Mutating a minibinder against a MarR family regulator

The target is a MarR family winged helix-turn-helix transcriptional regulator from Micrococcales.

Target sequence: MADALIPGMTTEQTRAWRALMGMTTWLPAALDIQLQRDAGISNAEYGALSALALAETRSMRLTELARMANSALSRISKMVSRFEEQGWVRREADPDDRRATRAVLTRDGYRKVAAATPDHVEFVQRLVFAALTPEQIRGLAEAAESITAAAGPDGACSSRMS

Starting binder: SAAENREAVRRMFKFFIDALLDDDEDDEDEEEEDRLFDAAWKEALEANGGIAKKYFGFTPKSAKELHKRLKKEYKERRRRR

All structures and binding effects here are computed predictions, with no experimental measurements behind them.

The starting binder is the first parent sequence. Its Ala19, in helix 1, rests against the target's Tyr110 and Arg111 and makes a backbone hydrogen bond to the latter. Is predicted binding preserved, improved, or reduced with valine in place of Ala19?

Prediction: Greatly reduced. No reliable binding arrangement emerges, perhaps because branched valine needs more room than alanine.

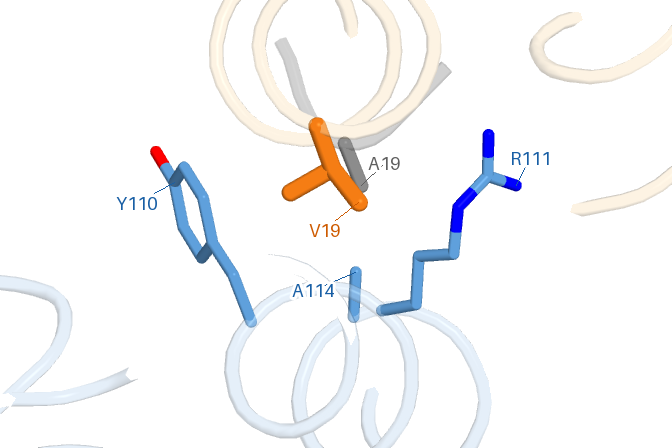
Valine in place of Ala19 near Tyr110 and Arg111, with the old side chain gray, the new one orange and target residues blue. Dashes in these pictures mark polar contacts in a single prediction; the text goes by what most predictions agree on, which may be fewer bonds.

Binder Tyr55, in helix 2, lies against target Glu122, Gln125 and Arg126. With tryptophan in place of Tyr55 and lysine in place of Ala19, is the variant expected to hold on as well as before?

Prediction: No, far less well. Its placement becomes uncertain. Either larger side chain could crowd the interface.

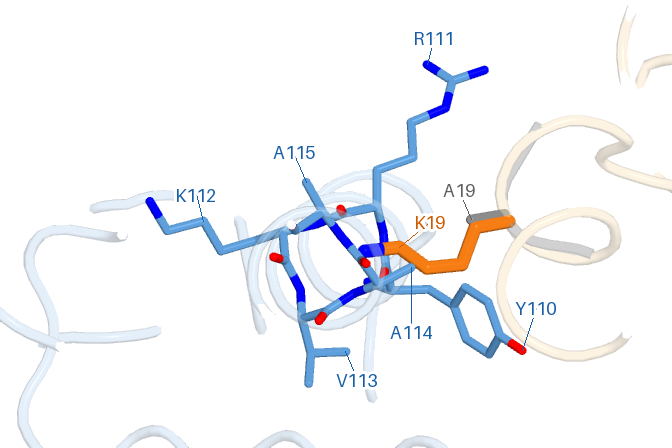
Lysine in place of Ala19, overlaid on the parent pose near target Tyr110, Arg111 and Ala114.

Binder Phe15, in helix 1, contacts target Ala53, Tyr110, Val113, Ala114 and Thr117, with a backbone hydrogen bond to Tyr110. Do aspartate in place of Phe15 and glutamate in place of Ala19 give better predicted affinity than the parent sequence has?

Prediction: No, much poorer affinity. No convincing complex forms. Burying charges against this largely nonpolar patch is probably costly.

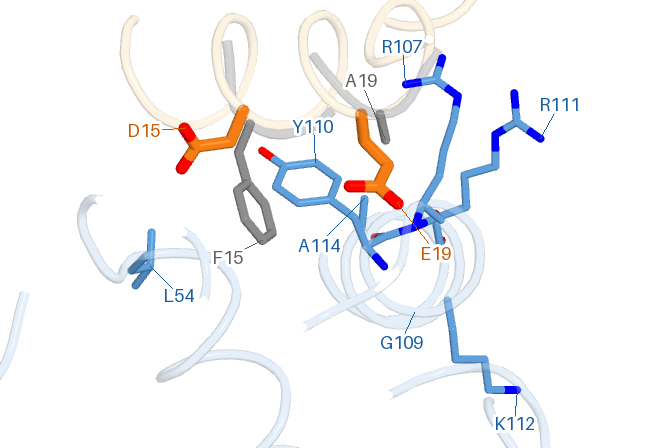
Aspartate and glutamate in place of Phe15 and Ala19, overlaid on the parent pose near target Leu54, Tyr110 and Arg111.

What is the verdict on histidine in place of Phe15, in that same patch, as the only mutation?

Prediction: Strongly detrimental. The binder finds no dependable position. Histidine keeps a ring but is smaller and more polar, suggesting that the site needs hydrophobic bulk.

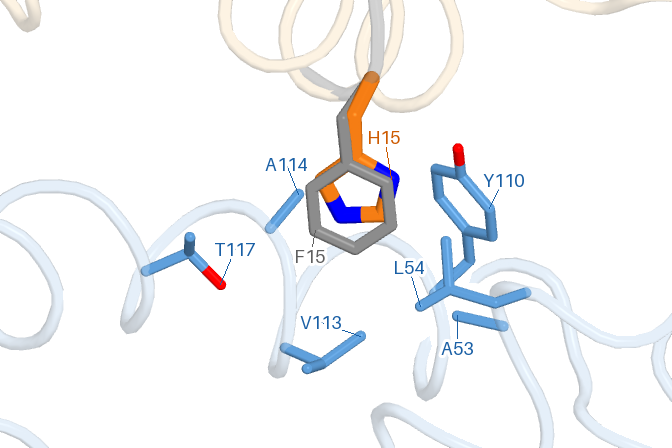
Histidine in place of Phe15, overlaid on the parent pose near target Ala53, Tyr110 and Val113.

Binder Asp22, in the loop after helix 1, only grazes target Arg107. Is predicted binding preserved, improved, or reduced with glutamate in place of Asp22 and asparagine in place of Tyr55?

Prediction: Greatly reduced. The docking is unreliable. Losing the broad tyrosine ring may matter more than lengthening an acidic side chain, though neither mutation is tested alone.

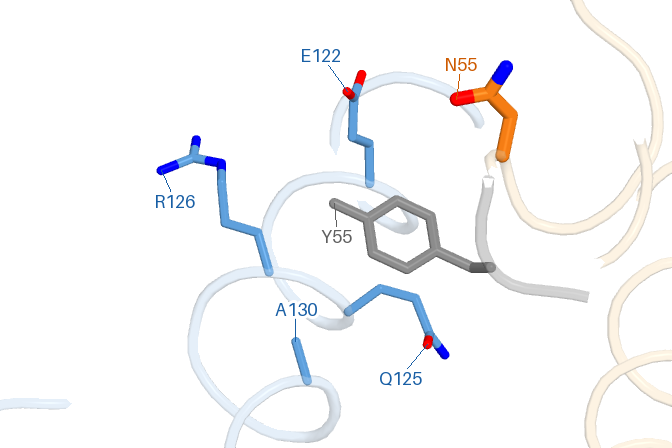
Asparagine in place of Tyr55, overlaid on the parent pose near target Glu122, Gln125 and Arg126.

Binder Leu21, at the end of helix 1, hydrogen bonds to target Arg107 through the backbone. With aspartate in place of Leu21 and methionine in place of Ala19, beside target Tyr110, is the variant expected to hold on as well?

Prediction: No, far less well. No trustworthy pose results. Methionine may be too bulky, or aspartate may unsettle the helix.

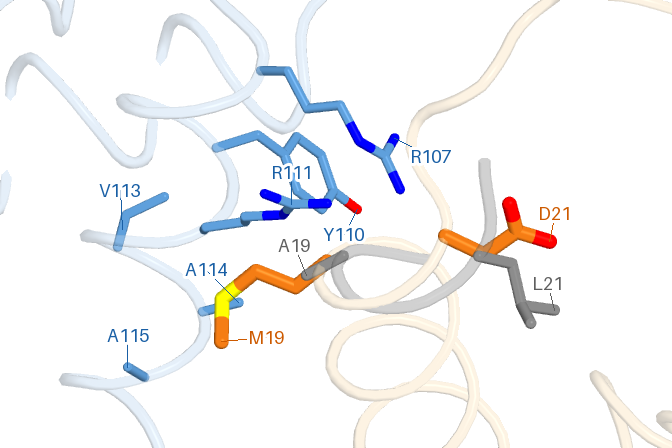
Methionine and aspartate in place of Ala19 and Leu21, overlaid on the parent pose near target Arg107, Tyr110 and Arg111.

Does phenylalanine in place of Asp22, which scarcely reaches target Arg107, give better predicted affinity than the parent sequence has?

Prediction: Yes, better affinity. The ring settles against the target's Arg58, Thr106, Arg107 and Tyr110. Binder Leu20 gains a backbone hydrogen bond to target Arg111, while Phe15 loses its own to target Tyr110. A flat aromatic face can pack against arginine and tyrosine, which likely explains the gain. This variant becomes the parent sequence.

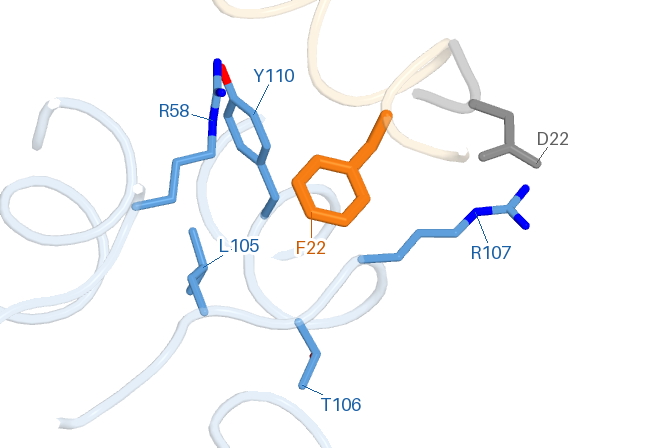
Phenylalanine in place of Asp22 near target Arg58, Arg107 and Tyr110, with the earlier binder overlaid on the new pose.

Binder Asp23, in the loop, brushes target Arg107, and Ile51, in helix 2, sits against target Pro118 and Glu122. What is the verdict on glutamine in place of Asp23 with lysine in place of Ile51?

Prediction: Strongly detrimental. The binder cannot be placed with confidence. Lysine could pair with Glu122 but may cover the nonpolar proline poorly, and glutamine's share is unknown.

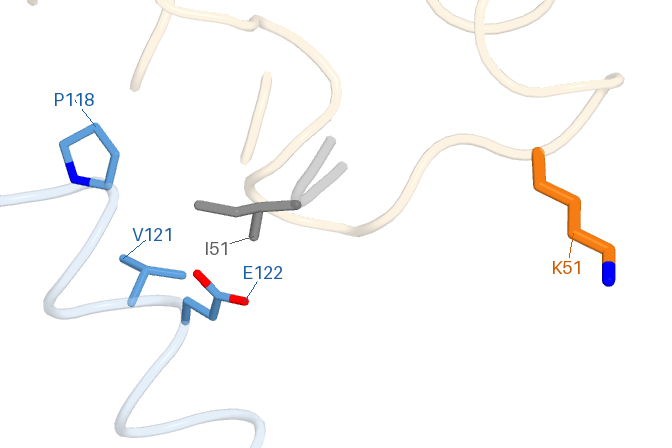
Lysine in place of Ile51, overlaid on the parent pose near target Pro118, Val121 and Glu122.

Binder Ala19 still meets target Tyr110 and Arg111. With Phe22 present, is predicted binding preserved, improved, or reduced by valine in place of Ala19?

Prediction: Greatly reduced. Valine keeps both neighbors and reaches target Ala114, but binder Phe15 loses target Thr117, Phe22 loses target Thr106, and the Leu20 hydrogen bond disappears. The extra bulk seems to nudge the helix out of position.

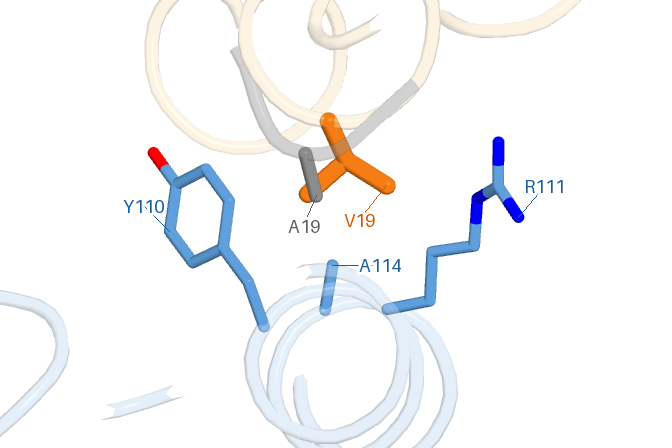
Valine in place of Ala19 near target Tyr110, Arg111 and Ala114.

With only methionine in place of Ala19, against the same two target residues, is the variant expected to hold on as well?

Prediction: No, far less well. Methionine adds target Ala114 and Ala115, and binder Phe15 regains its hydrogen bond. However, binder Phe16 leaves target Ala114 and Leu20 loses its bond. Even a flexible side chain apparently displaces its neighbors here.

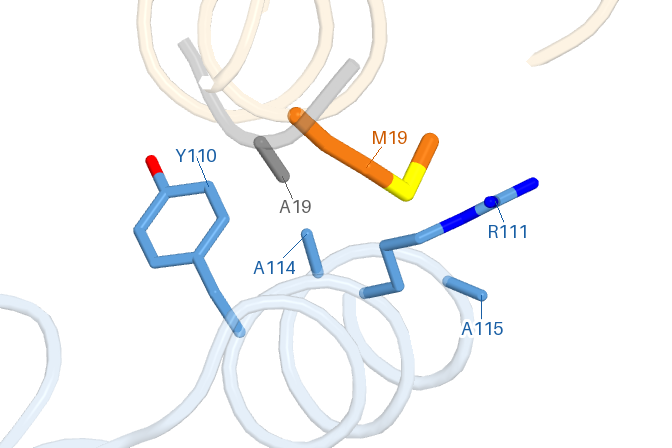
Methionine in place of Ala19 near target Tyr110, Arg111, Ala114 and Ala115.

Binder Phe16, in helix 1, covers target Ala114 and Pro118, while Phe22 lies among target Arg58, Thr106, Arg107 and Tyr110. Do isoleucine in place of Phe16 and aspartate in place of Phe22 give better predicted affinity?

Prediction: No, much poorer affinity. Isoleucine keeps both contacts, but aspartate retains only Arg107. Binder Phe15 loses target Leu54, Asn48 loses target Pro118, and the Leu20 bond goes. Undoing Phe22 probably contributes, though isoleucine may too.

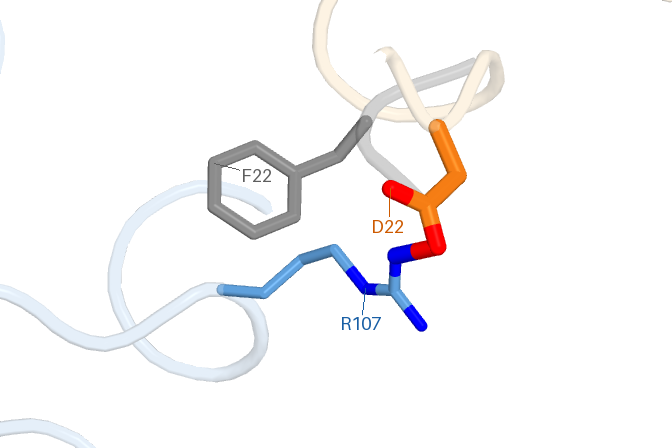
Aspartate in place of Phe22 near target Arg107, with the earlier binder overlaid on the new pose.

Binder Phe15 now includes target Leu54 in its patch, and Asn48, in helix 2, touches target Pro118. What is the verdict on methionine in place of Phe15 with glycine in place of Asn48?

Prediction: Strongly detrimental. The bound arrangement is uncertain. Methionine may fill the patch less well than a ring, and glycine may loosen helix 2.

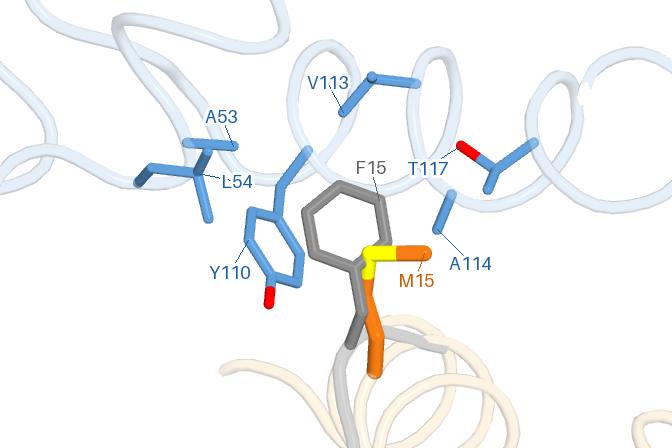
Methionine in place of Phe15 near target Ala53, Leu54, Tyr110 and Val113.

Binder Phe56, in helix 2, leans on target Gln125 alone. Is predicted binding preserved, improved, or reduced with alanine in place of Phe56?

Prediction: Greatly reduced. Alanine makes no lasting target contact. The ring evidently matters, perhaps by supporting the binder's fold as well as covering Gln125.

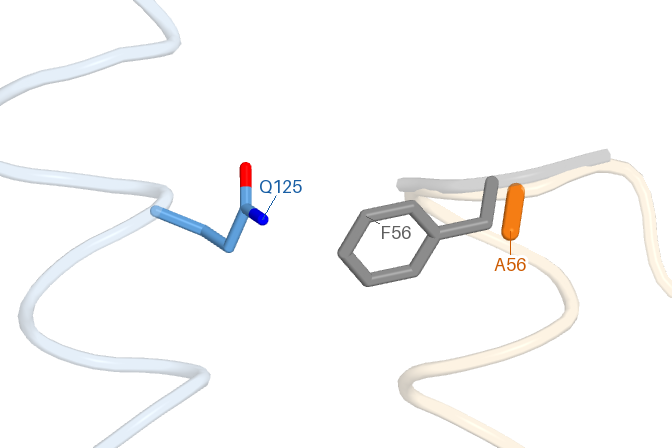
Alanine in place of Phe56, shown with target Gln125.

Binder Phe16 rests on target Ala114 and Pro118, and Asp23 skims target Arg107. With tyrosine in place of Phe16 and glycine in place of Asp23, is the variant expected to hold on as well?

Prediction: Yes, and even better. Both positions keep their contacts, and binder Asp18 loses its contact with target Tyr110, so the contacts do not explain the gain. Tyrosine preserves the ring and glycine may let the loop relax, but neither can be credited alone. Both mutations enter the parent sequence.

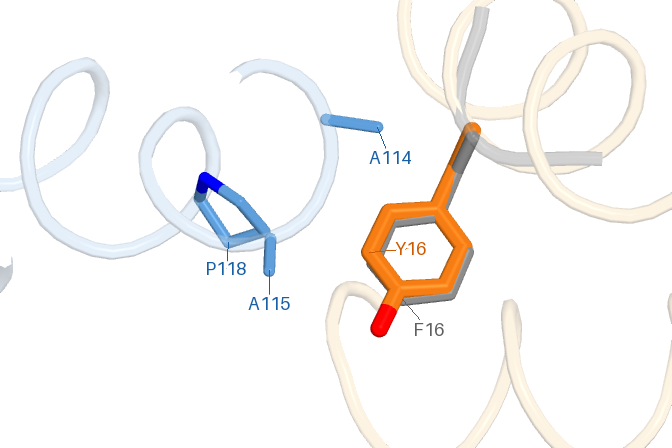
Tyrosine in place of Phe16 near target Ala114, Ala115 and Pro118.

Binder Leu45, in helix 2, has no consistent target contact. Does phenylalanine in place of Leu45 give better predicted affinity than the parent sequence has?

Prediction: No, about equal affinity. Phenylalanine also stays off the target, which probably explains why little changes. Leu45 is kept.

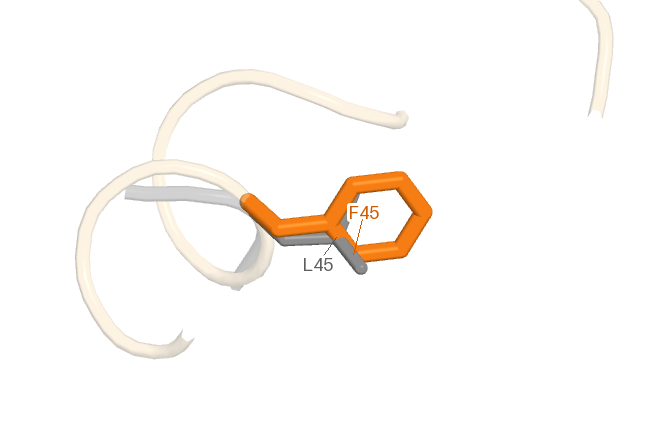
Phenylalanine in place of Leu45, with no target residue close enough to draw.

Binder Phe15 now contacts target Ala53, Leu54, Val113, Ala114 and Thr117, and Phe56 meets target Gln125. What is the verdict on leucine in place of both Phe15 and Phe56?

Prediction: Strongly detrimental. Leu15 keeps only Thr117, and Leu56 hardly reaches Gln125. Binder Asn48 loses target Pro118, although Met12 picks up target Val121 and Asp18 regains target Tyr110. Leucine is hydrophobic but seems too small at one or both sites.

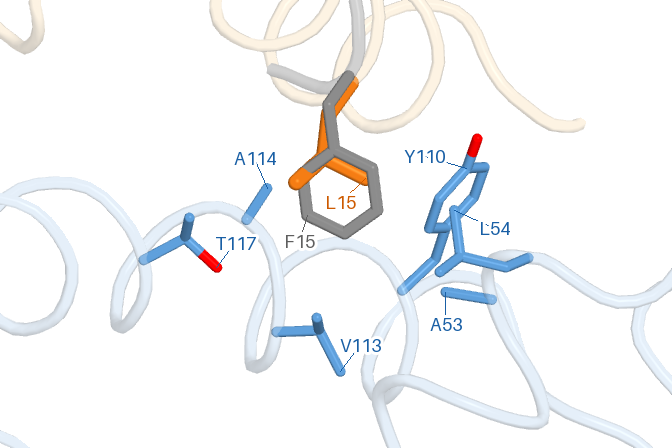
Leucine in place of Phe15 near target Ala53, Leu54, Val113 and Thr117.

Binder Tyr16 lies over target Ala114 and Pro118. Is predicted binding preserved, improved, or reduced with asparagine in place of Tyr16?

Prediction: Greatly reduced. No credible complex emerges. A short polar side chain probably cannot cover this nonpolar surface.

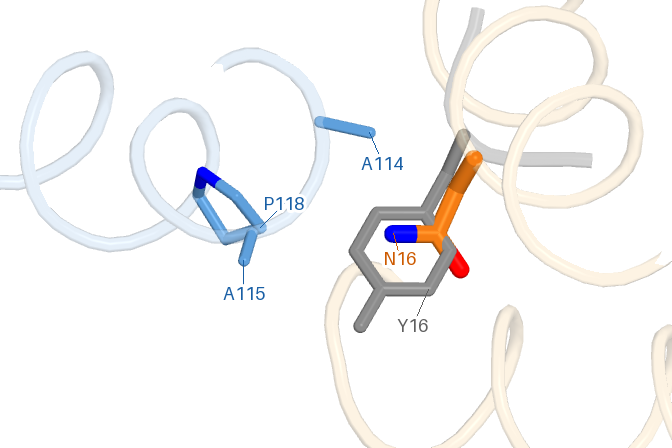
Asparagine in place of Tyr16 near target Ala114, Ala115 and Pro118.

The best design overall carries Tyr16, Phe22 and Gly23. It is predicted to bind far better than the starting binder, with a confidently modelled interface.

Final binder: SAAENREAVRRMFKFYIDALLFGDEDDEDEEEEDRLFDAAWKEALEANGGIAKKYFGFTPKSAKELHKRLKKEYKERRRRR

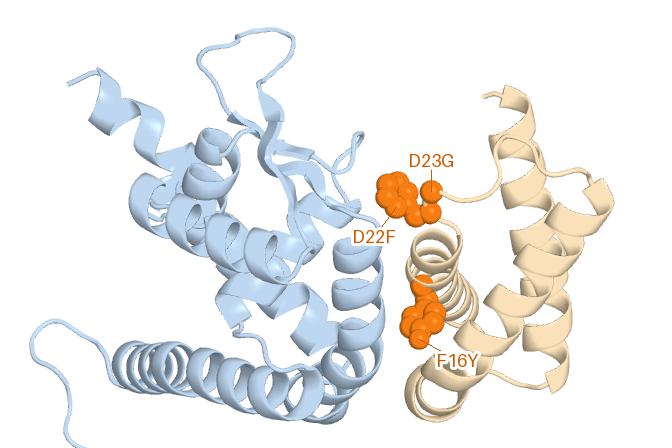
The final complex, with the target pale blue, the binder pale orange and side chains that differ from the start as orange spheres.

The predictions favor aromatic side chains flanking a small one. Binder position 15 suits phenylalanine, against target Ala53, Leu54, Val113, Ala114 and Thr117. Position 16 takes tyrosine or phenylalanine over target Ala114 and Pro118, and position 19 suits alanine beside target Tyr110. In the loop, phenylalanine is preferred to aspartate at position 22, against target Arg58, Arg107 and Tyr110. Backbone hydrogen bonds from binder Leu20 to target Arg111 and from Phe22 to target Arg107 accompany this packing, as does a salt bridge between binder Asp24 and that same Arg107.

In helix 2, the favored design keeps Asn48 and Ile51 on target Pro118, Tyr55 along target Glu122, Gln125 and Arg126, and Phe56 on target Gln125. Of these, only Phe56 is mutated alone, so the needs of the others are less certain. The predictions argue against enlarging Ala19, even when that adds contacts, and against trading the rings at 15, 16 and 56 for smaller side chains.